The binder covers a largely helical face of Saposin B-type domain-containing protein from Cuerna arida, where greasy side chains sit among many charged ones. In this document, effects on binding are inferred by computation, not observed by experiment, and the structures are models too.

Target sequence, possibly one domain of the protein: MASWTFFVGILLIVSAQRWAEADNLVNLSQEILKKLKTLDAEIANGLGDEKCKSGVKTHADWLKKEVDVCLKAKRAEIRSACEQELAKYPAMIDNFVDTLQRGCRGY
Starting minibinder, 93 residues: DEDEDEEEDDELAKDLLKSDIKHLQPFFESESLGPIMLKSLARPFRILELILADSGFDDPKLKEMVVDIRKVLADNKNPEEARKKILEILKKN

Predicted structure:
């Protein structure tokens, strides 16, 4: 009887840990999609070369498709592989934003 | 149900392949793609490569083509050389 709150506390901790572990692909995907919205805004407002902006836009649209595929994948092995590769996308998108802000010099 | 999940993931792999090939077309039409953007194109093909490796979709020639394209995109710093190599790969398949 005196341990009921202890058992409830353990159950809540275990549930939170499972929830956090299951969320990593979703959390990465949400971060990437938010950064892609920022990138779209930079493309629209950027002063860079039109071919540079068009190339970045095409790539951004492609990355949106990749995120969609990964979120729809059912098998754990595929979702784990997606997680490993999508973890690299936030830095890559930041590079695109930086490239646009520099007027596509060195693109 | 493993079989049902595998069939759904095979359909995703086919959809991704079509998207990856479609998005290569601007690369062949644009001289503005520098080494940084060229290298970035390899990432979508890497995800497709990993999905194909783990799926029940068994087409060894397709898997080889995807790996070859990814490597060309990842390894070549000269966009013209990369374009030529990818065209050769596509002609074989």
């Amino acid at each position: 009887m005196a341990s009921w709150t202890f058992f409830v506390g353990i159950l809540l901790i275990v549930s939170a840990q499972r929830w956090a572990e299951a969320d990593n692909l979703v959390n990465l995907s949400q971060e990437i999609l938010k950064k892609l919205k920022t990138l779209d805004a930079e493309i629209a407002n950027g002063l860079g070369d039109e071919k540079c902006k068009s190339g970045v836009k095409t790539h951004a649209d492609w990355l949106k498709k990749e995120v969609d595929v990964c979120l729809k994948a059912k098998r754990a092995e595929i979702r784990s592989a997606c997680e490993q590769e999508l973890a690299k996308y936030p830095a890559m998108i930041d590079n695109f934003v930086d490239t646009l802000q520099r007027g596509c010099r060195g693109y | 149900d493993e079989d049902e999940d595998e069939e759904e993931d095979d359909e995703l792999a086919k959809d991704l392949l079509k998207s990856d090939i479609k998005h290569l077309q601007p690369f062949f039409e644009s001289e503005s793609l520098g080494p940084i953007m060229l290298k970035s194109l390899a990432r979508p093909f890497r995800i497709l490569e990993l999905i194909l490796a783990d799926s029940g979709f068994d087409d060894p020639k397709l898997k080889e083509m995807v790996v070859d394209i990814r490597k060309v995109l990842a390894d070549n710093k000269n966009p013209e050389e990369a374009r030529k190599k990818i065209l050769e790969i596509l002609k074989k398949n």

On the target, W62 stands beside T58 and H59 and offers a broad aromatic surface. V69, C70, I78 and A81 supply further greasy ground. K72, K74 and R75 make one end of the site basic, while E66, E77 and E85 add negative charge nearby.

The starting binder meets this face with two helices. In helix 1, D5 and D9 approach K74, L12 and L16 touch the target further along, and H23 and P26 reach T58. In helix 2, L41, P44 and F45 lie against W62, R46 forms a salt bridge with E85, and I47, L50 and I51 cover the greasy strip. D54 sits near R75, I78 and E77. This design is the first parent sequence.

### Mutant 1: F45W and I51R

F45W enlarges an aromatic side chain in helix 2, and I51R replaces a greasy one with a basic one in the same helix. Together they are predicted to weaken binding, so the parent sequence stays. There, F45 rests against the target's W62 and I51 against its I78. The mutant has no reliable modelled placement, so its own contacts can't be read. One likely reason is that a charged arginine suits greasy I78 poorly, but the pair doesn't show how the loss divides.

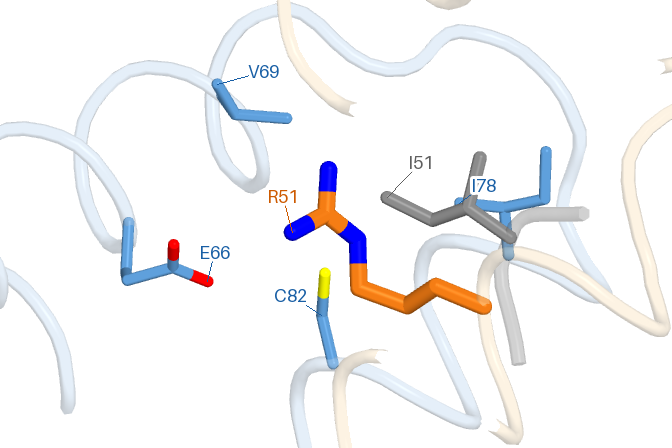
Close-up of I51R, laid onto the parent pose, with the old side chain gray, the new one orange and the target's E66, V69, I78 and C82 blue. These views use one predicted model apiece and draw its polar contacts as dashes; the text goes by what most predictions agree on, which may be fewer bonds.

### Mutant 2: P35K

P35K puts a long, basic side chain at the start of helix 2. The predicted effect is negative, and the parent sequence is kept. P35 has no steady contact with the target to begin with, and the model doesn't settle on a dependable position for the mutant. The contacts therefore give no explanation for the loss.

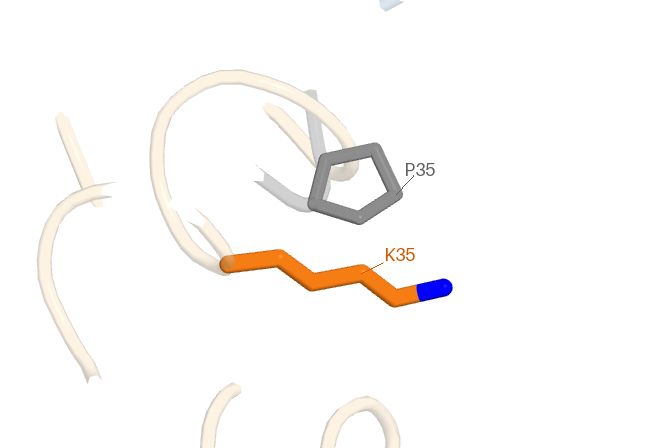
Close-up of P35K, where no target residue is close enough to be drawn.

### Mutant 3: L12Y and I51A

L12Y brings a larger, aromatic side chain to helix 1, while I51A trims helix 2. This mutant is expected to hurt binding, and the parent sequence remains in place. L12 normally touches the target's K72 and A73, and I51 covers I78. No trustworthy placement is available for the mutant. Alanine offers I78 less greasy surface than isoleucine does, which may contribute, but L12Y could equally be responsible.

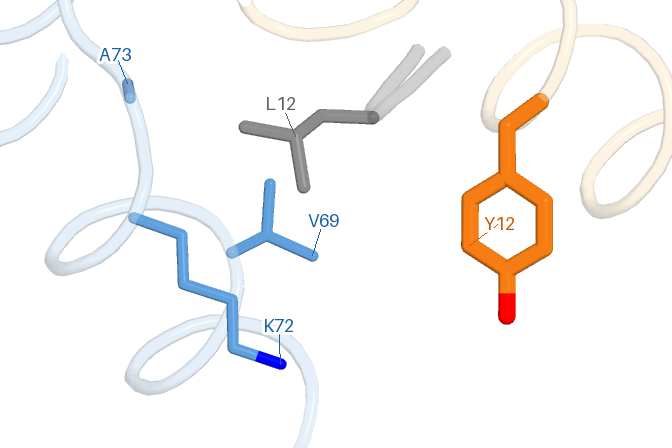
Close-up of L12Y, laid onto the parent pose, with the target's V69, K72 and A73.

### Mutant 4: D9G

D9G strips the side chain from a helix 1 position facing the target's basic loop. The modelled interaction gets weaker, so the mutation isn't carried forward. In the parent sequence, the D9 side chain hydrogen-bonds to the backbone of K74 and R75 and also touches A73, K74 and I78. Glycine can't make those side-chain bonds and has no negative charge to set against K74, which probably accounts for the loss. The mutant's pose is too uncertain to show what replaces them.

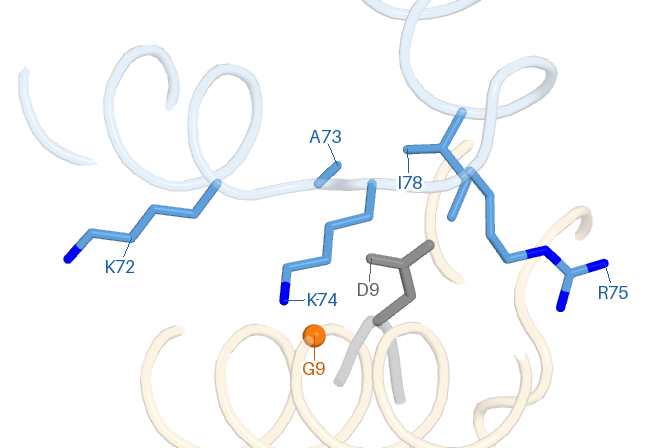
Close-up of D9G, with the target's K72, A73, K74, R75 and I78.

### Mutant 5: D9S

D9S keeps a small polar group at the same helix 1 position but removes the charge. It is predicted to be deleterious, and the parent sequence again stands. The contacts at stake are the same: side-chain hydrogen bonds to the backbone of the target's K74 and R75, plus contact with A73, K74 and I78. Serine could still hydrogen-bond in principle, so the missing negative charge beside a basic loop is the likelier reason. The mutant's placement is unsettled, which leaves this an inference.

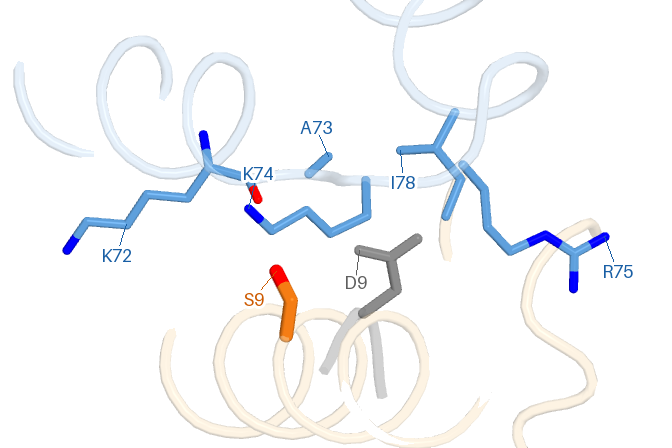
Close-up of D9S, laid onto the parent pose, with the target's K72, A73, K74, R75 and I78.

### Mutant 6: D15S and G34L

D15S removes an acid from helix 1, and G34L adds a greasy side chain to the loop between the helices. The pair is predicted to weaken binding, and neither mutation is kept. In the parent sequence both positions are marginal: D15 only just reaches the target's K65, and G34 only just reaches Y107. Losing a negative charge near K65 may matter, but the mutant has no firm modelled pose and the two mutations can't be separated.

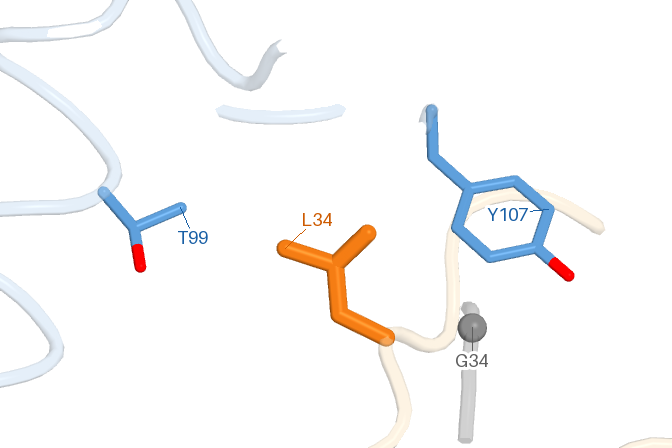
Close-up of G34L, with the target's T99 and Y107.

### Mutant 7: H23Y and S32A

H23Y places a larger aromatic side chain in helix 1, and S32A makes a loop residue smaller and less polar. The modelled interaction gets stronger, and the mutant becomes the parent sequence. H23 touches the target's T58 and W62, whereas Y23 touches D61 and W62. Position 32 rests against K51 both before and after. Tyrosine's larger aromatic surface may suit W62 better than histidine's, although S32A could share in the gain.

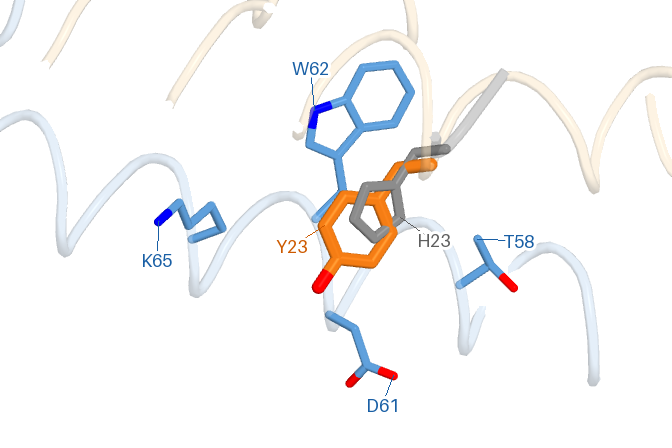
Close-up of H23Y, with the target's T58, D61, W62 and K65.

### Mutant 8: E8I

E8I exchanges an acid for a greasy side chain near the start of helix 1. It is predicted to be beneficial and is carried forward. Both E8 and I8 lie against the target's K74, and elsewhere the binder's R43 loses a salt bridge with E85. On charge alone, glutamate looks like the better partner for a lysine, so the contacts don't explain this gain.

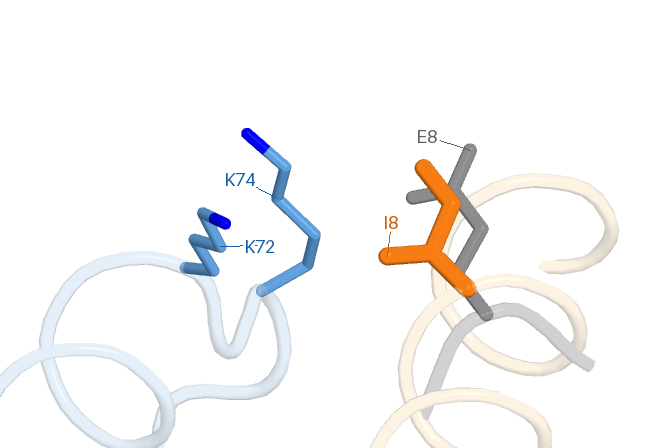
Close-up of E8I, with the target's K72 and K74.

### Mutant 9: S55A

S55A removes a hydroxyl group from the loop that follows helix 2. The mutation is predicted to weaken binding by a large margin, and the parent sequence is retained. S55 sits at the edge of reach of the target's R75, and A55 even gains a hydrogen bond from its own backbone to R75. Farther away, the binder's F27 loses its contact with W62. That lost aromatic contact may contribute, but it hardly seems enough to explain so large a drop.

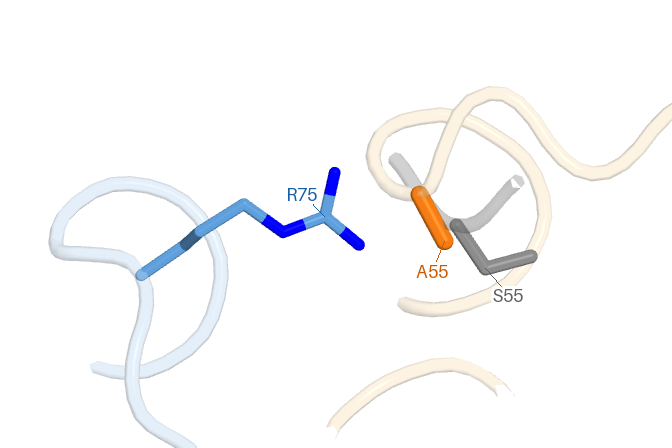
Close-up of S55A, with the target's R75.

### Mutant 10: D54L

D54L turns an acid into a greasy residue at the end of helix 2. The mutation is expected to help, and it joins the parent sequence. D54 touches the target's I78 and hydrogen-bonds to R75 through its backbone. L54 keeps both and also touches E77. Because the backbone bond survives the change of side chain, the gain more likely comes from leucine being a better match than aspartate for greasy I78.

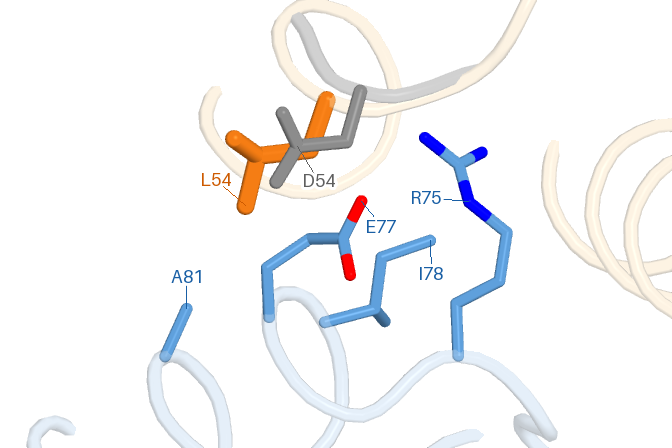
Close-up of D54L, with the target's R75, E77, I78 and A81.

### Mutant 11: F27L

F27L replaces an aromatic side chain with a smaller greasy one in helix 1. The predicted effect is negative, so F27 stays. In the parent sequence it touches the target's G55, T58 and W62; L27 keeps G55 and T58 but loses W62. The missing contact with that aromatic surface is a plausible reason for the weaker prediction in this sequence.

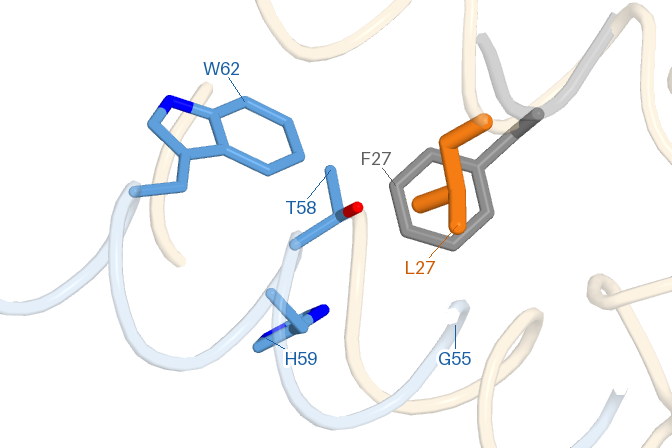
Close-up of F27L, with the target's G55, T58, H59 and W62.

### Mutant 12: P26K and G34N

P26K adds a long basic side chain to helix 1, and G34N adds a polar one to the loop between the helices. The pair is predicted to strengthen binding, and both mutations enter the parent sequence. P26 has no steady contact at this stage, while K26 rests against the target's T58. G34 only grazes Y107, while N34 makes fuller contact with it. The binder's Y23 loses touch with K65. New side-chain contacts at both sites may explain the gain, but how it is shared is unknown.

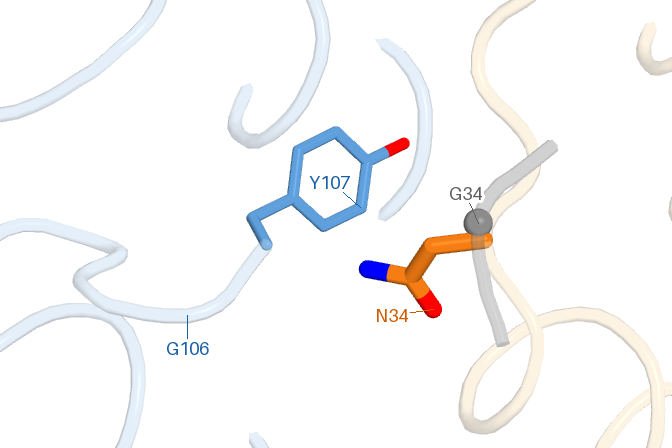
Close-up of G34N, with the target's G106 and Y107.

### Mutant 13: F27L

F27L is the same helix 1 substitution, now made in a parent sequence that has K26 and N34. This time it is predicted to be neutral, and F27 is kept. F27 touches the target's G55, T58, H59 and W62, and L27 gives up only H59. The binder's M37 loses H59 as well. Since L27 still reaches W62 here, the smaller side chain may cost little.

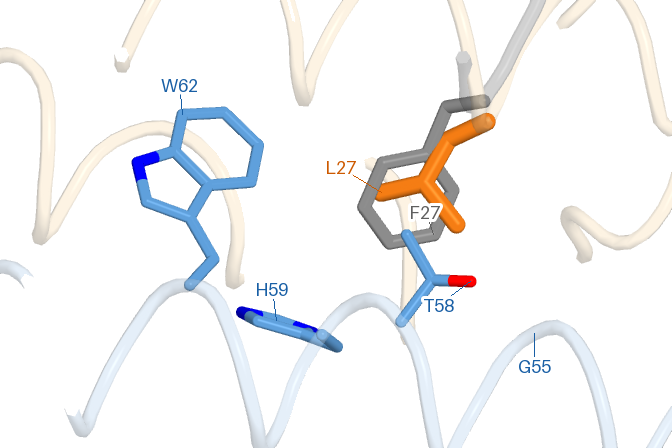
Close-up of F27L in the parent sequence with K26 and N34, showing the target's G55, T58, H59 and W62.

### Mutant 14: I47F

I47F puts an aromatic ring in the middle of helix 2. The modelled interaction gets stronger, and F47 is carried forward. I47 touches the target's C70, E85, L86 and Y89; F47 holds C70 and E85, adds C82, and leaves L86 and Y89. Around it, the binder's R43 gains salt bridges with E66 and E85, and Y23 regains K65. In exchange, L24 loses W62, N34 loses Y107 and M37 loses V56. The new salt bridges offer a plausible reason for the gain.

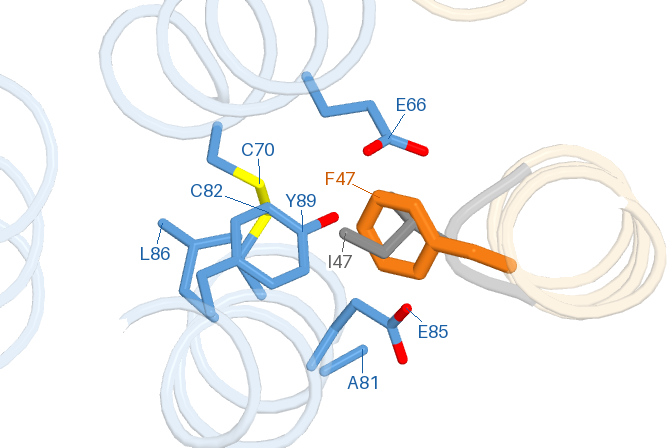
Close-up of I47F, with the target's E66, C70, A81, C82, E85, L86 and Y89.

### Mutant 15: D9L and L54D

D9L makes the helix 1 position greasy, and L54D restores the original acid at the end of helix 2. Together they are predicted to weaken binding by a large margin, and the parent sequence is unchanged. D9 loses its side-chain hydrogen bonds to the backbone of the target's K74 and R75, and L9 touches only I78. D54 retains its backbone bond to R75 and its contact with I78, but now brings a negative charge close to E77. Elsewhere, E6 gains a salt bridge with R75 while R43 loses one with E85. Both charge changes look unfavorable, though their shares can't be told apart.

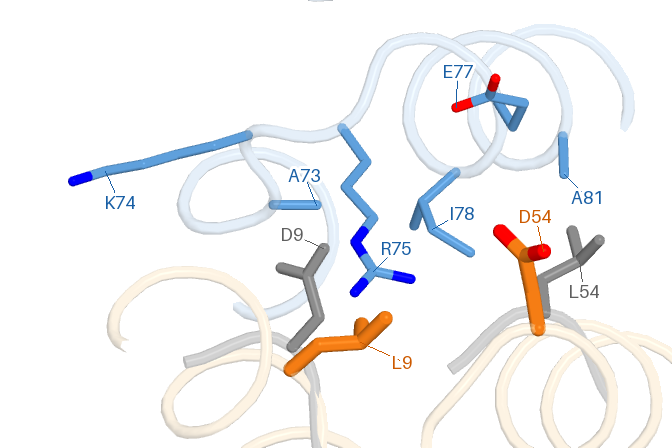
Close-up of D9L and L54D, with the target's A73, K74, R75, E77, I78 and A81.

### Mutant 16: G56W

G56W sets the largest natural side chain in the loop after helix 2, where there was none. It is predicted to be strongly deleterious, and G56 remains. In the parent sequence, G56 makes only marginal contact with the target's R75. The model gives no dependable pose for the mutant, so a clash with the surroundings is possible but not shown.

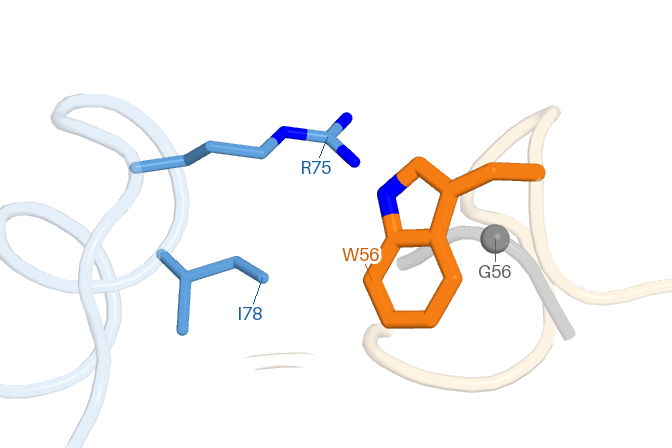
Close-up of G56W, laid onto the parent pose, with the target's R75 and I78.

### Mutant 17: Y23H and P44K

Y23H returns helix 1 to its original histidine, and P44K brings a basic side chain to helix 2. The pair is expected to hurt binding, and neither mutation is adopted. The Y23 side chain hydrogen-bonds to the backbone of the target's D61 and touches D61, W62 and K65; H23 keeps only W62. K44 stays on W62 and gains a salt bridge with E66, but R43 loses its salt bridges with E66 and E85 and its hydrogen bond to Y89. A second basic group near E66 may compete with R43, so the new bridge need not be a net gain.

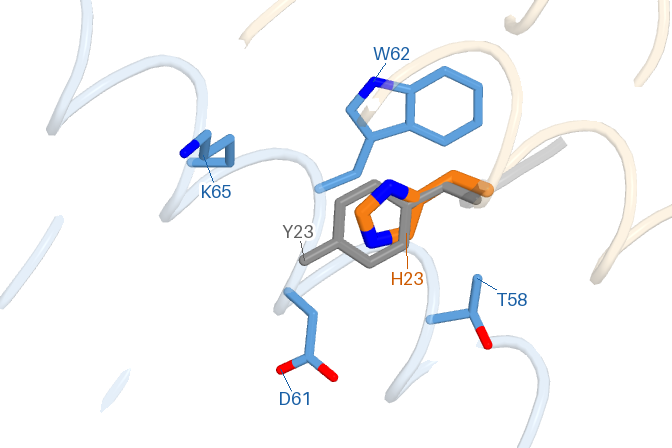
Close-up of Y23H, with the target's T58, D61, W62 and K65.

### Mutant 18: F27L

F27L is made once more, now with F47 in the parent sequence. The prediction barely changes, and F27 is retained. Both side chains touch the target's G55, T58, H59 and W62, and the binder's Y23 picks up T58. With all four contacts preserved, a neutral result is unsurprising.

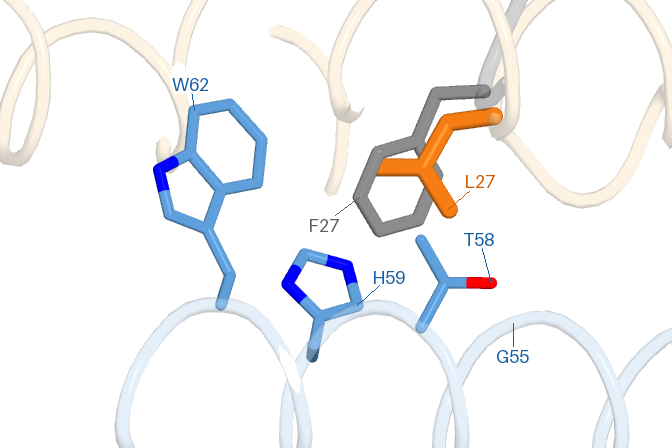
Close-up of F27L in the parent sequence with F47, showing the target's G55, T58, H59 and W62.

### Mutant 19: F45W and F47Y

F45W enlarges one helix 2 aromatic, and F47Y adds a hydroxyl group to another. The mutant is predicted to bind much more weakly, so both phenylalanines stay. W45 still touches the target's W62, and Y47 keeps C70, C82 and E85 while adding E66. L24, N34 and M37 gain contacts with W62, Y107 and F96, and only Y23's contact with K65 is lost. The contacts don't account for the large drop, and the two mutations can't be judged separately.

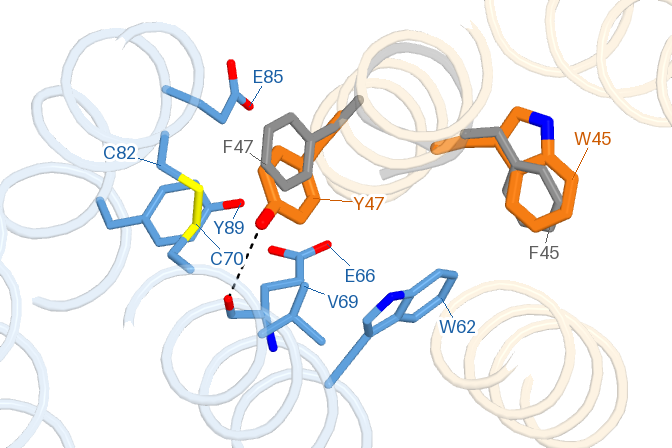
Close-up of F45W and F47Y, with the target's W62, E66, V69, C70, C82, E85 and Y89.

### The best design

The parent sequence now carries E8I, H23Y, P26K, S32A, G34N, I47F and D54L, and it is the best design overall. It is predicted to bind far more strongly than the starting one.

Best design: DEDEDEEIDDELAKDLLKSDIKYLQKFFESEALNPIMLKSLARPFRFLELILALSGFDDPKLKEMVVDIRKVLADNKNPEEARKKILEILKKN

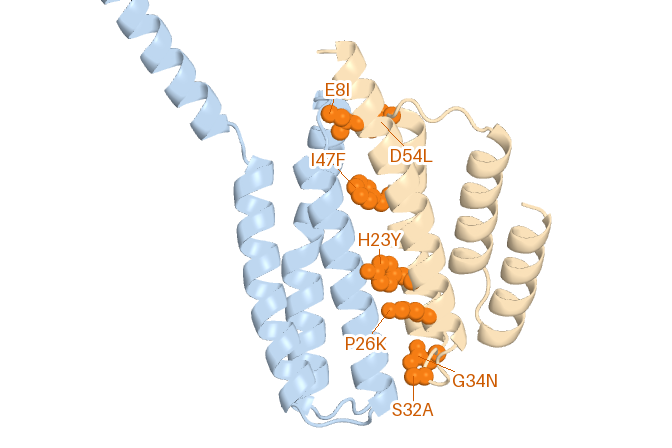
The whole complex of the best design, with the target pale blue, the binder pale orange and the side chains that differ from the start shown as orange spheres.

### What this target wants from a binder

The predictions favor an acid facing the basic loop at K74 and R75. D9 fills that role, and glycine, serine and, in a paired mutant, leucine all fare worse there. The rule isn't general, because isoleucine is preferred to glutamate at position 8, also beside K74.

Around W62, they favor aromatic and greasy side chains. Tyrosine does better than histidine at position 23 in both comparisons, though each came with a second mutation. Position 27 accepts leucine when contact with W62 survives. Phenylalanine is the safer choice at 45, since tryptophan appears only in weaker pairs.

Along C70, I78 and C82, the predictions favor phenylalanine over isoleucine at 47 and leucine over aspartate at 54. Isoleucine at 51 looks worth keeping, with the doubt that both replacements came in pairs. R43 is modelled between E66 and E85 and was never varied, so its value is untested.

What to avoid is a negative charge near E77, a bulky side chain at G56, and casual changes at P35 or S55, where few contacts warn of the predicted loss. Lysine at 26 and asparagine at 34 are favored only as a pair.